# A nanobody against a RelE/StbE family toxin

The target is an mRNA interferase toxin of the RelE/StbE family, from a type II toxin-antitoxin system of Duganella.

Target sequence, possibly one domain of the protein: MNARWTRRAAQDRKSLFDYIEQRSVEGAISTDEEIRKMATLIADFPHLGHQGRVSGTFEFDITKQIVLVYRLRPRLQVVEFLRVIHTRRDFP

Starting nanobody: QVQLVESGGGLVQAGGSLRLSCTASGYISSIHDMAWYRQAPGKERELVAAINSGGVTLYADSVKGRFTISRDNTKNTVSLQMDSLKPEDTAVYYCNAMVWDLARDRYYMFWGQGTQVTVSS

Structure prediction before any mutation:
């Protein structure tokens, strides 16, 4: 399947990078590389995620603090990434 | 509805081999991925191996080199050849399939009932 990032997911990913970069440039780069790696893996194996909190979505834990939210578009052969959630930042 | 039926579980001594098989039946117009998961008592269910419609495979690090996943798309069957079994491989093994419903532009995950694999020392 082909990976597609929504505008919101791309904004989430950038915001997460900027958040981590304030503490560690190396940490930000490493985390973003892991997100990219897992997105590629999910495009090959969409079942790797678990059923998401929102009906029709799936979630994959990048770390215990970072969750990738996606849905599948079977007719388009697309995995669509909807959100990148940082649980400590995004859950006050 | 899709049904998944596992077979091939059982008791084996360490160093032995087992072959698990899982066949999908029912409405199966498009199966994308098939996989084996396992769950040991007191542990979370974990991926063991997966194979997609293009034949790309993925293995957990703990089973690489010992387990081999394969699928027969004509029979909608996935198999897991398990060699060099260890006591830590003891678990209930679950078959999993992701099936596309093209009419609704959605897909569904289906799980088998599980088959027990017990590896004694």
């Amino acid at each position: 399947m082909n990976a597609r990032w929504t505008r919101r997911a791309a904004q989430d990913r950038k915001s997460l990078f900027d958040y981590i970069e304030q503490r560690s440039v190396e940490g930000a780069i490493s985390t973003d590389e892991e997100i990219r790696k897992m997105a590629t893996l999910i495009a090959d194996f969409p079942h790797l995620g678990h059923q998401g909190r929102v009906s029709g979505t799936f979630e994959f834990d990048i770390t215990k603090q970072i969750v990738l939210v996606y849905r599948l578009r079977p007719r388009l052969q697309v995995v669509e990434f909807l959100r990148v959630i940082h649980t400590r930042r995004d859950f006050p | 509805q899709v049904q998944l039926v596992e077979s091939g579980g059982g008791l084996v001594q360490a160093g032995g081999s087992l072959r698990l098989s899982c066949t999908a039946s029912g409405y199966i117009s498009s199966i994308h991925d098939m996989a084996w998961y396992r769950q040991a008592p007191g542990k979370e269910r974990e991926l063991v191996a997966a194979i997609n419609s293009g034949g790309v495979t993925l293995y957990a690090d703990s089973v690489k080199g010992r387990f081999t996943i394969s699928r027969d798309n004509t029979k909608n069957t996935v198999s897991l050849q398990m060699d060099s079994l260890k006591p830590e491989d003891t678990a209930v093994y679950y078959c999993n399939a992701m099936v596309w419903d093209l009419a609704r532009d959605r897909y569904y995950m289906f799980w088998g009932q599980g088959t027990q694999v017990t590896v004694s020392s």

The site spans two neighbouring stretches of the target. One runs from Leu41 to Leu48 and meets all three of the binder's CDRs. The other, from Leu72 to Arg75, joins Met1 and Phe58 in facing CDR3. Numbering is sequential along each chain and follows no antibody scheme.

All structures here are computed, and each effect comes from a model's assessment of the interface, not from measurement. Every mutant is made from the best design so far and compared with it. Substitutions are always in the binder.

## CDR3 beside the target's His47

Met98Asn increases predicted affinity and is carried forward. Methionine packed on the target's Pro46, His47 and Leu72, whereas asparagine touches only His47. The binder's Asp33, Ala35 and Tyr37 stop packing on that histidine, while its Tyr107 starts. The contacts do not explain the gain, but a long hydrophobic side chain seems unnecessary here.

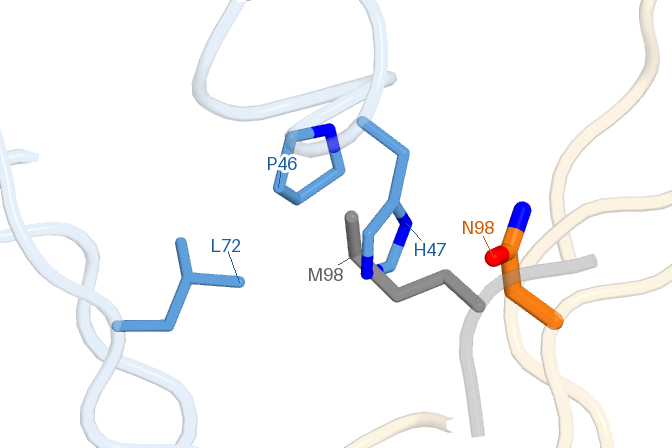
Met98Asn beside Pro46, His47 and Leu72, with the old side chain gray, the new one orange and target residues blue. In every panel, a dashed line is a polar contact in that particular model; the text follows the consensus of the predictions, so the two can differ.

## The contacts at the target's Phe45 and Arg75

With Ala50Lys/Asn52Tyr, predicted binding is far weaker, and the model cannot place the binder reliably. Both original residues packed on the target's Phe45, and Asn52 also hydrogen-bonded to the backbone of its Asp44. A charge against an aromatic ring or the loss of that bond could be responsible.

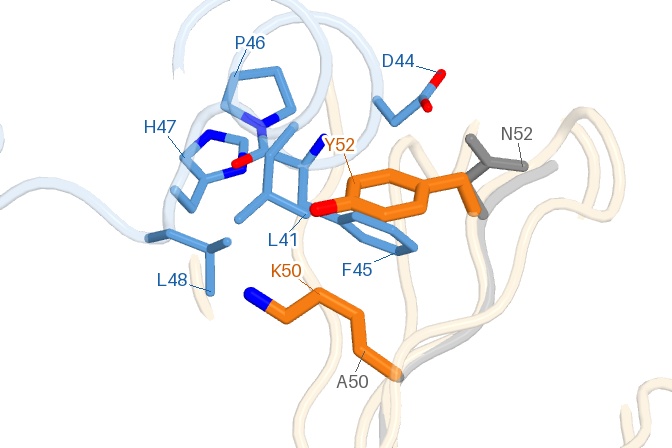
Ala50Lys/Asn52Tyr overlaid on the earlier pose, near the target's Asp44, Phe45 and His47.

Asn52Leu/Asp105Tyr also has a strongly negative predicted effect, leaving the binding geometry uncertain. Leucine cannot make Asn52's side-chain hydrogen bond. Tyrosine lacks the charge of Asp105, which formed a salt bridge with the target's Arg75 and bonded to its backbone. Either loss may matter.

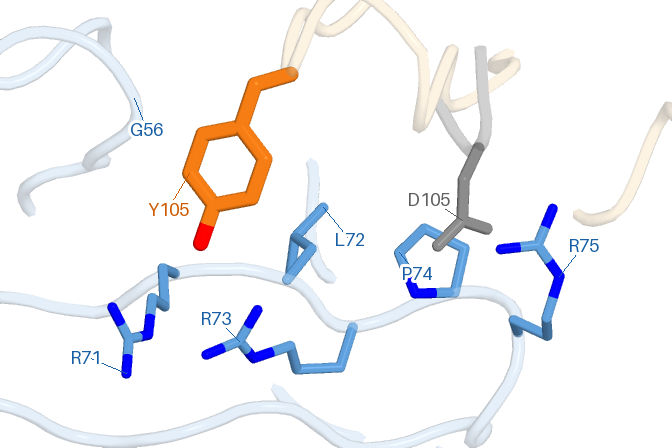
Asp105Tyr overlaid on the earlier pose, near the target's Arg73, Pro74 and Arg75.

Ala50Phe/Asp105Trp is expected to be a much weaker binder, with no dependable docking. Large rings replace both the methyl group against the target's Phe45 and the carboxylate at its Arg75, so crowding and lost polar bonds are both plausible causes.

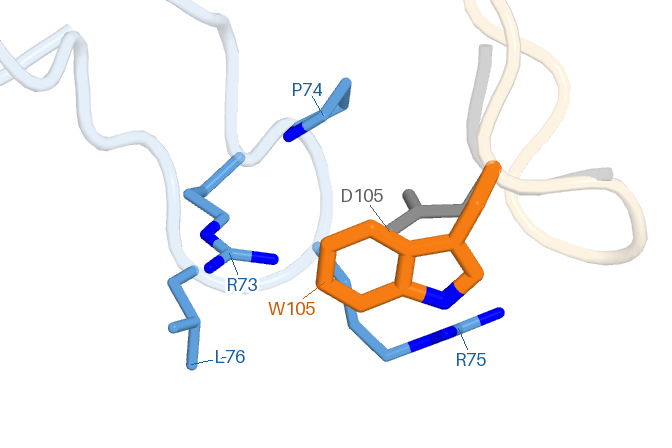
Asp105Trp overlaid on the earlier pose, near the target's Pro74, Arg75 and Leu76.

For Asn52Tyr/Val56Phe, predicted affinity decreases sharply and no clear complex emerges. Both original side chains lay against the target's Asp44 and Phe45. Two aromatic rings may not fit there, and the asparagine's hydrogen bond is again removed.

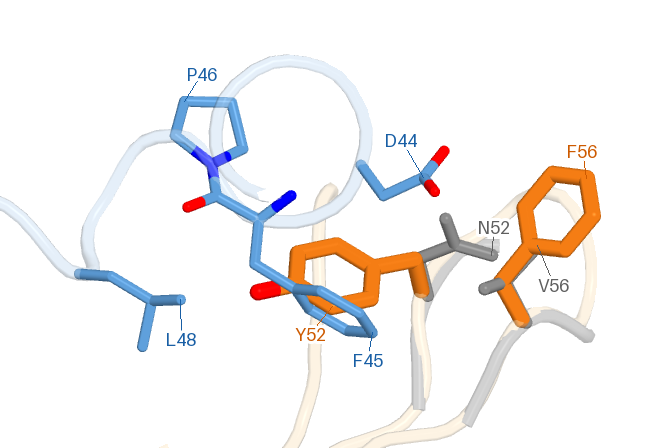
Asn52Tyr/Val56Phe overlaid on the earlier pose, near the target's Asp44 and Phe45.

Val56Ala/Met109Lys makes predicted binding much weaker, again without a trustworthy placement. Alanine offers the target's Asp44 and Phe45 less surface than valine did, while lysine adds a charge where Met109 only grazed its His47. Their separate effects are unknown.

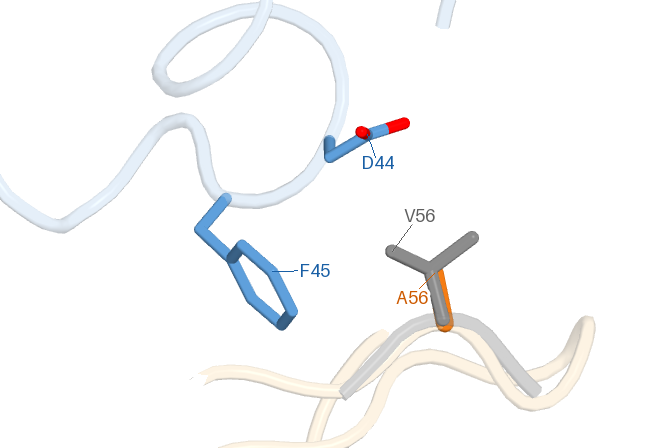
Val56Ala overlaid on the earlier pose, beside the target's Asp44 and Phe45.

## CDR3 along the target's Pro74 and Arg75

The predicted effect of Asp105Ile is negative. Isoleucine still packs on the target's Pro74 but loses the packing, salt bridge and backbone hydrogen bond with its Arg75. This single substitution suggests that the position needs polar bonding, which a hydrocarbon cannot supply.

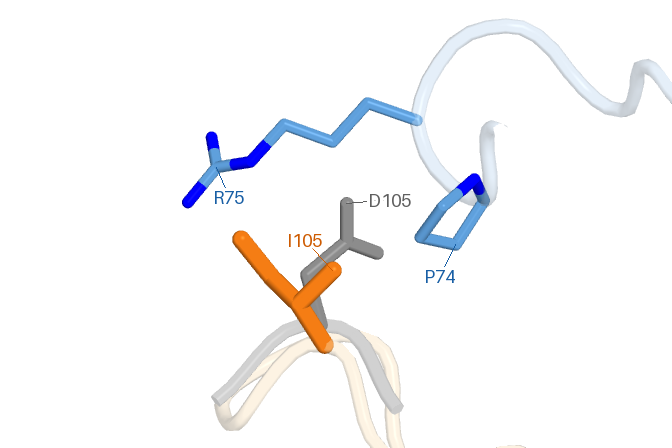
Asp105Ile beside the target's Pro74 and Arg75.

Asn98Gly/Trp100Leu gives stronger predicted binding and becomes the best design so far. Glycine gives up the contact with the target's His47, while leucine packs on its Met1 and Pro74, where tryptophan only brushed Pro74 and Arg75. The binder shifts: its Asp33 and Tyr37 now hydrogen-bond to the His47 backbone, though its Asp105 loses the salt bridge. Smaller side chains may let it settle better, but neither substitution can be credited alone.

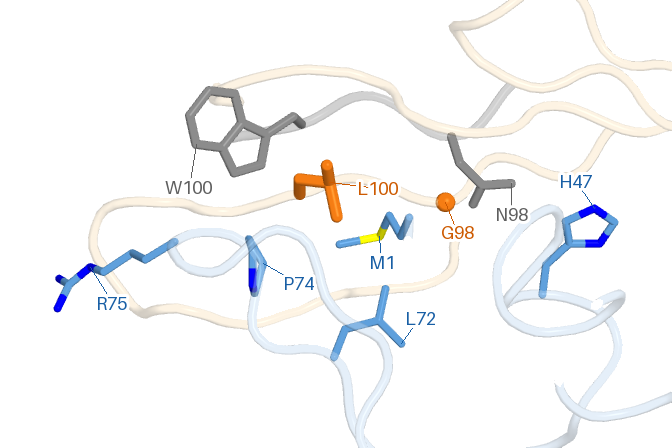
Asn98Gly/Trp100Leu near the target's Met1, His47, Pro74 and Arg75.

## Around the target's Asp44 to Gly49

Ala50Phe/Arg106Val decreases predicted affinity greatly, and the model finds no convincing way to dock it. Arg106 had only marginal contact with the target's Ser55, Gly56 and Pro74. Suspicion therefore falls on the rigid ring introduced beside its Phe45, although that substitution is not isolated.

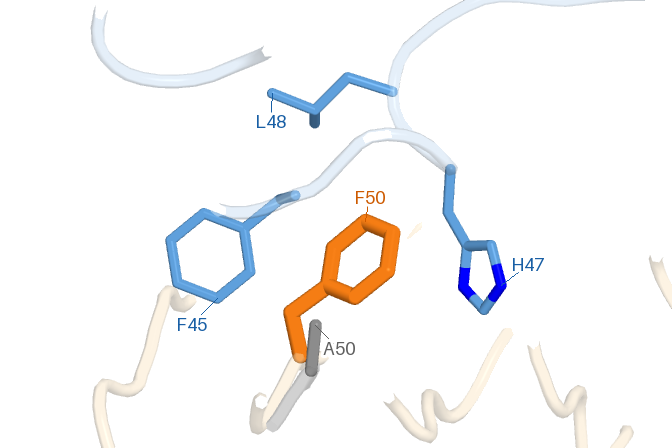
Ala50Phe near the target's Phe45, His47 and Leu48.

Ala50Met/Leu102Arg is expected to be a weaker binder. Methionine extends alanine's packing from the target's Phe45 to its His47 and Leu48. Arginine keeps the backbone hydrogen bond to the target's Arg75, which needs no particular side chain, but loses leucine's hydrophobic contact with Pro74. Either substitution could contribute.

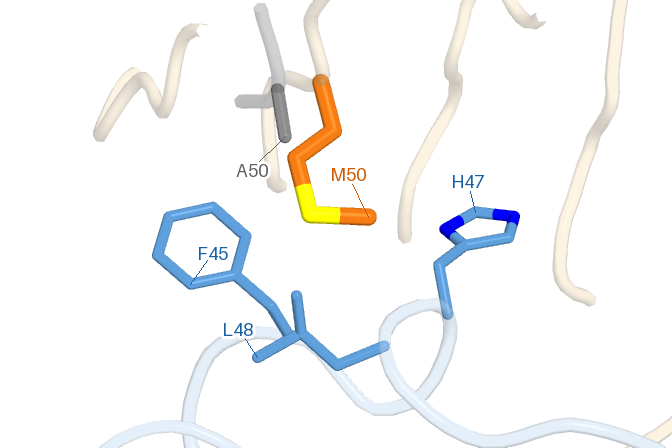
Ala50Met near the target's Phe45, His47 and Leu48.

Met109Gln leaves predicted affinity essentially unchanged and is not kept. Glutamine packs on the target's His47 and Phe58 as methionine did, although the binder's Asn96 loses a hydrogen bond to His47. The position appears to tolerate a polar side chain of similar length.

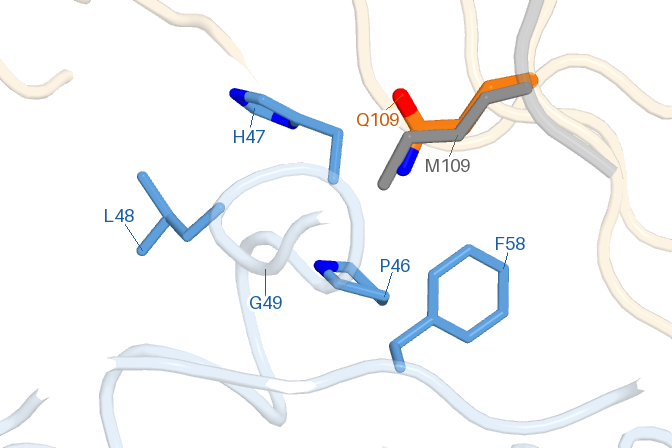
Met109Gln beside the target's His47 and Phe58.

Val56Lys has a positive predicted effect and is retained. Valine at this stage touched only the target's Phe45. Lysine keeps that contact and also packs on its Asp44, forming a salt bridge. Its hydrocarbon stem and charged tip seem to suit an aromatic residue next to an acidic one.

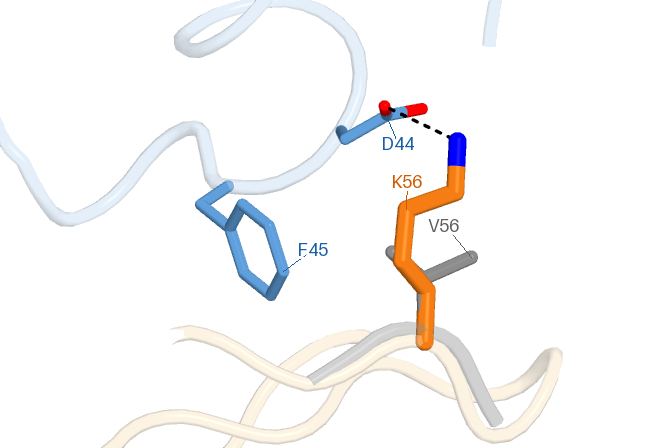
Val56Lys beside the target's Asp44 and Phe45.

With Ala50Met alone, predicted binding is weaker. Methionine again adds the target's His47 and Leu48 to alanine's contact with Phe45. More contact is not necessarily a better fit, and the longer side chain may be slightly crowded.

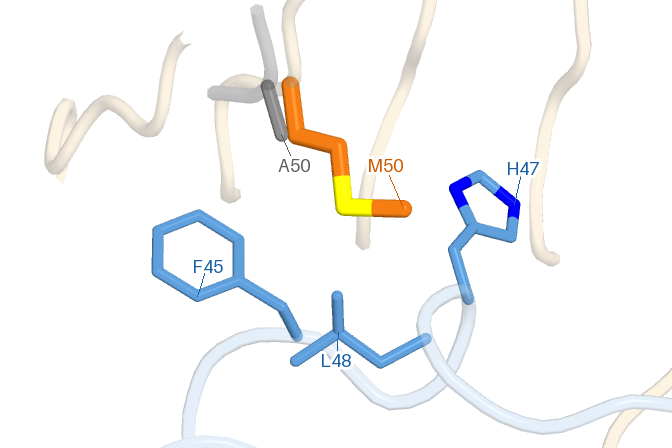
Ala50Met against the target's Phe45, His47 and Leu48.

Predicted affinity decreases with Asp33Glu. Glutamate keeps one hydrogen bond to the target's His47 and adds packing on its Phe45, but loses aspartate's bond to the His47 backbone. The charge is the same, so the extra methylene probably misplaces the carboxylate.

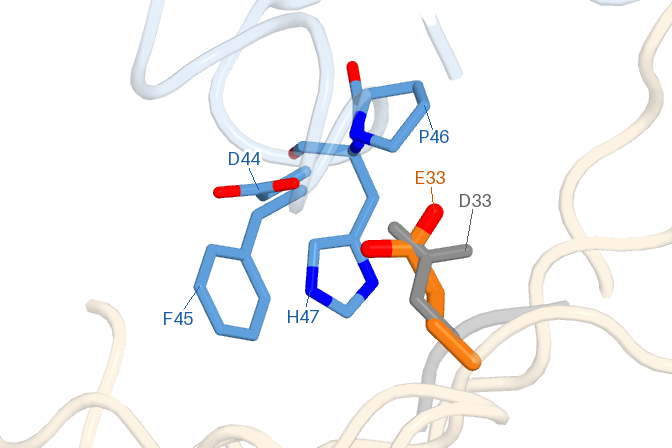
Asp33Glu near the target's Phe45 and His47.

Ala50Met/Met109Arg is expected to be a stronger binder and becomes the best design so far. Met50 makes the same contacts as before. Arg109 keeps methionine's packing on the target's His47 and Phe58 and adds hydrogen bonds to the backbone of its Pro46 and Gly49, while the binder's Asp33 loses its bond to the His47 backbone. Because Ala50Met alone was unfavorable in this same background, the gain points to arginine, whose guanidinium group can donate to several carbonyls. Whether Met50 helps alongside it is untested.

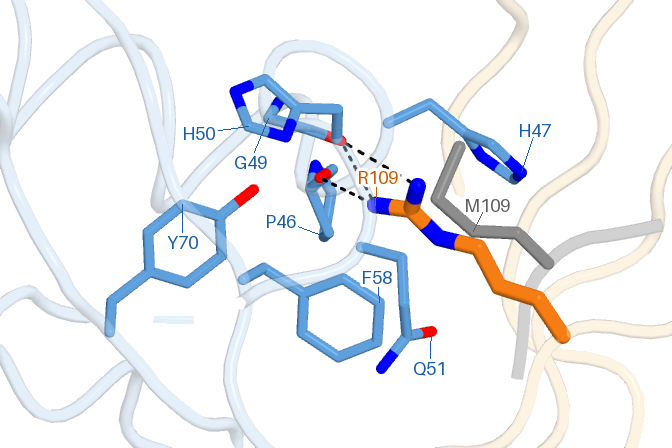
Met109Arg near the target's Pro46, His47, Gly49 and Phe58.

Lys56Phe/Leu58Ile makes predicted binding far weaker. Lys56 by now only packs on the target's Phe45, and phenylalanine keeps that contact and adds Leu41. Isoleucine, however, holds only Phe45, where Leu58 also reached the target's Leu41 and Leu48. Branching closer to the backbone may spoil this hydrophobic fit, though the lost charge at position 56 could also matter.

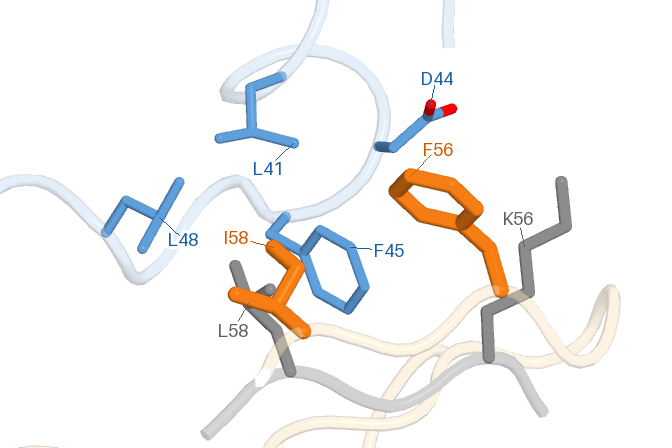
Lys56Phe/Leu58Ile near the target's Leu41, Asp44, Phe45 and Leu48.

## The whole interface

The best design overall carries Ala50Met/Val56Lys/Met98Gly/Trp100Leu/Met109Arg. Its interface is modelled with confidence, and its predicted binding is far stronger than that of the starting nanobody.

Final sequence: QVQLVESGGGLVQAGGSLRLSCTASGYISSIHDMAWYRQAPGKERELVAMINSGGKTLYADSVKGRFTISRDNTKNTVSLQMDSLKPEDTAVYYCNAGVLDLARDRYYRFWGQGTQVTVSS

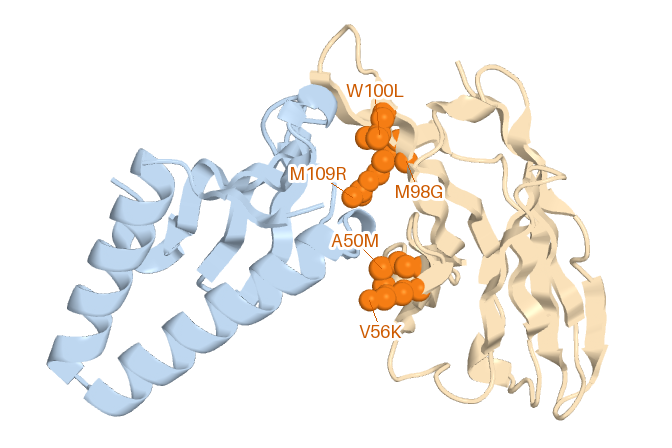
The final complex, with the target pale blue, the binder pale orange and side chains that differ from the start as orange spheres.

Around the target's His47, the predictions favor well-placed polar groups on the binder: aspartate rather than glutamate at 33, and arginine at 109 to reach the nearby backbone. At the target's Asp44 and Phe45, they favor lysine at 56, although its salt bridge does not persist. They also support keeping Asn52 for its hydrogen bond and Leu58 for its hydrophobic reach, though both were changed only in pairs.

Along the target's Arg73 to Arg75, the predictions favor aspartate at binder position 105, which finally bonds to the Arg75 backbone and pairs with Arg73. Leucines at 100 and 102 cover the target's Pro74, with glycine at 98 accompanying Leu100.

The predictions argue against hydrophobic replacements for Asp105 and against aromatic rings at binder positions 50, 52 and 56, with the caveat that each ring came with a second substitution. Position 50 appears to have little spare room, and methionine there is part of an improvement only together with Arg109.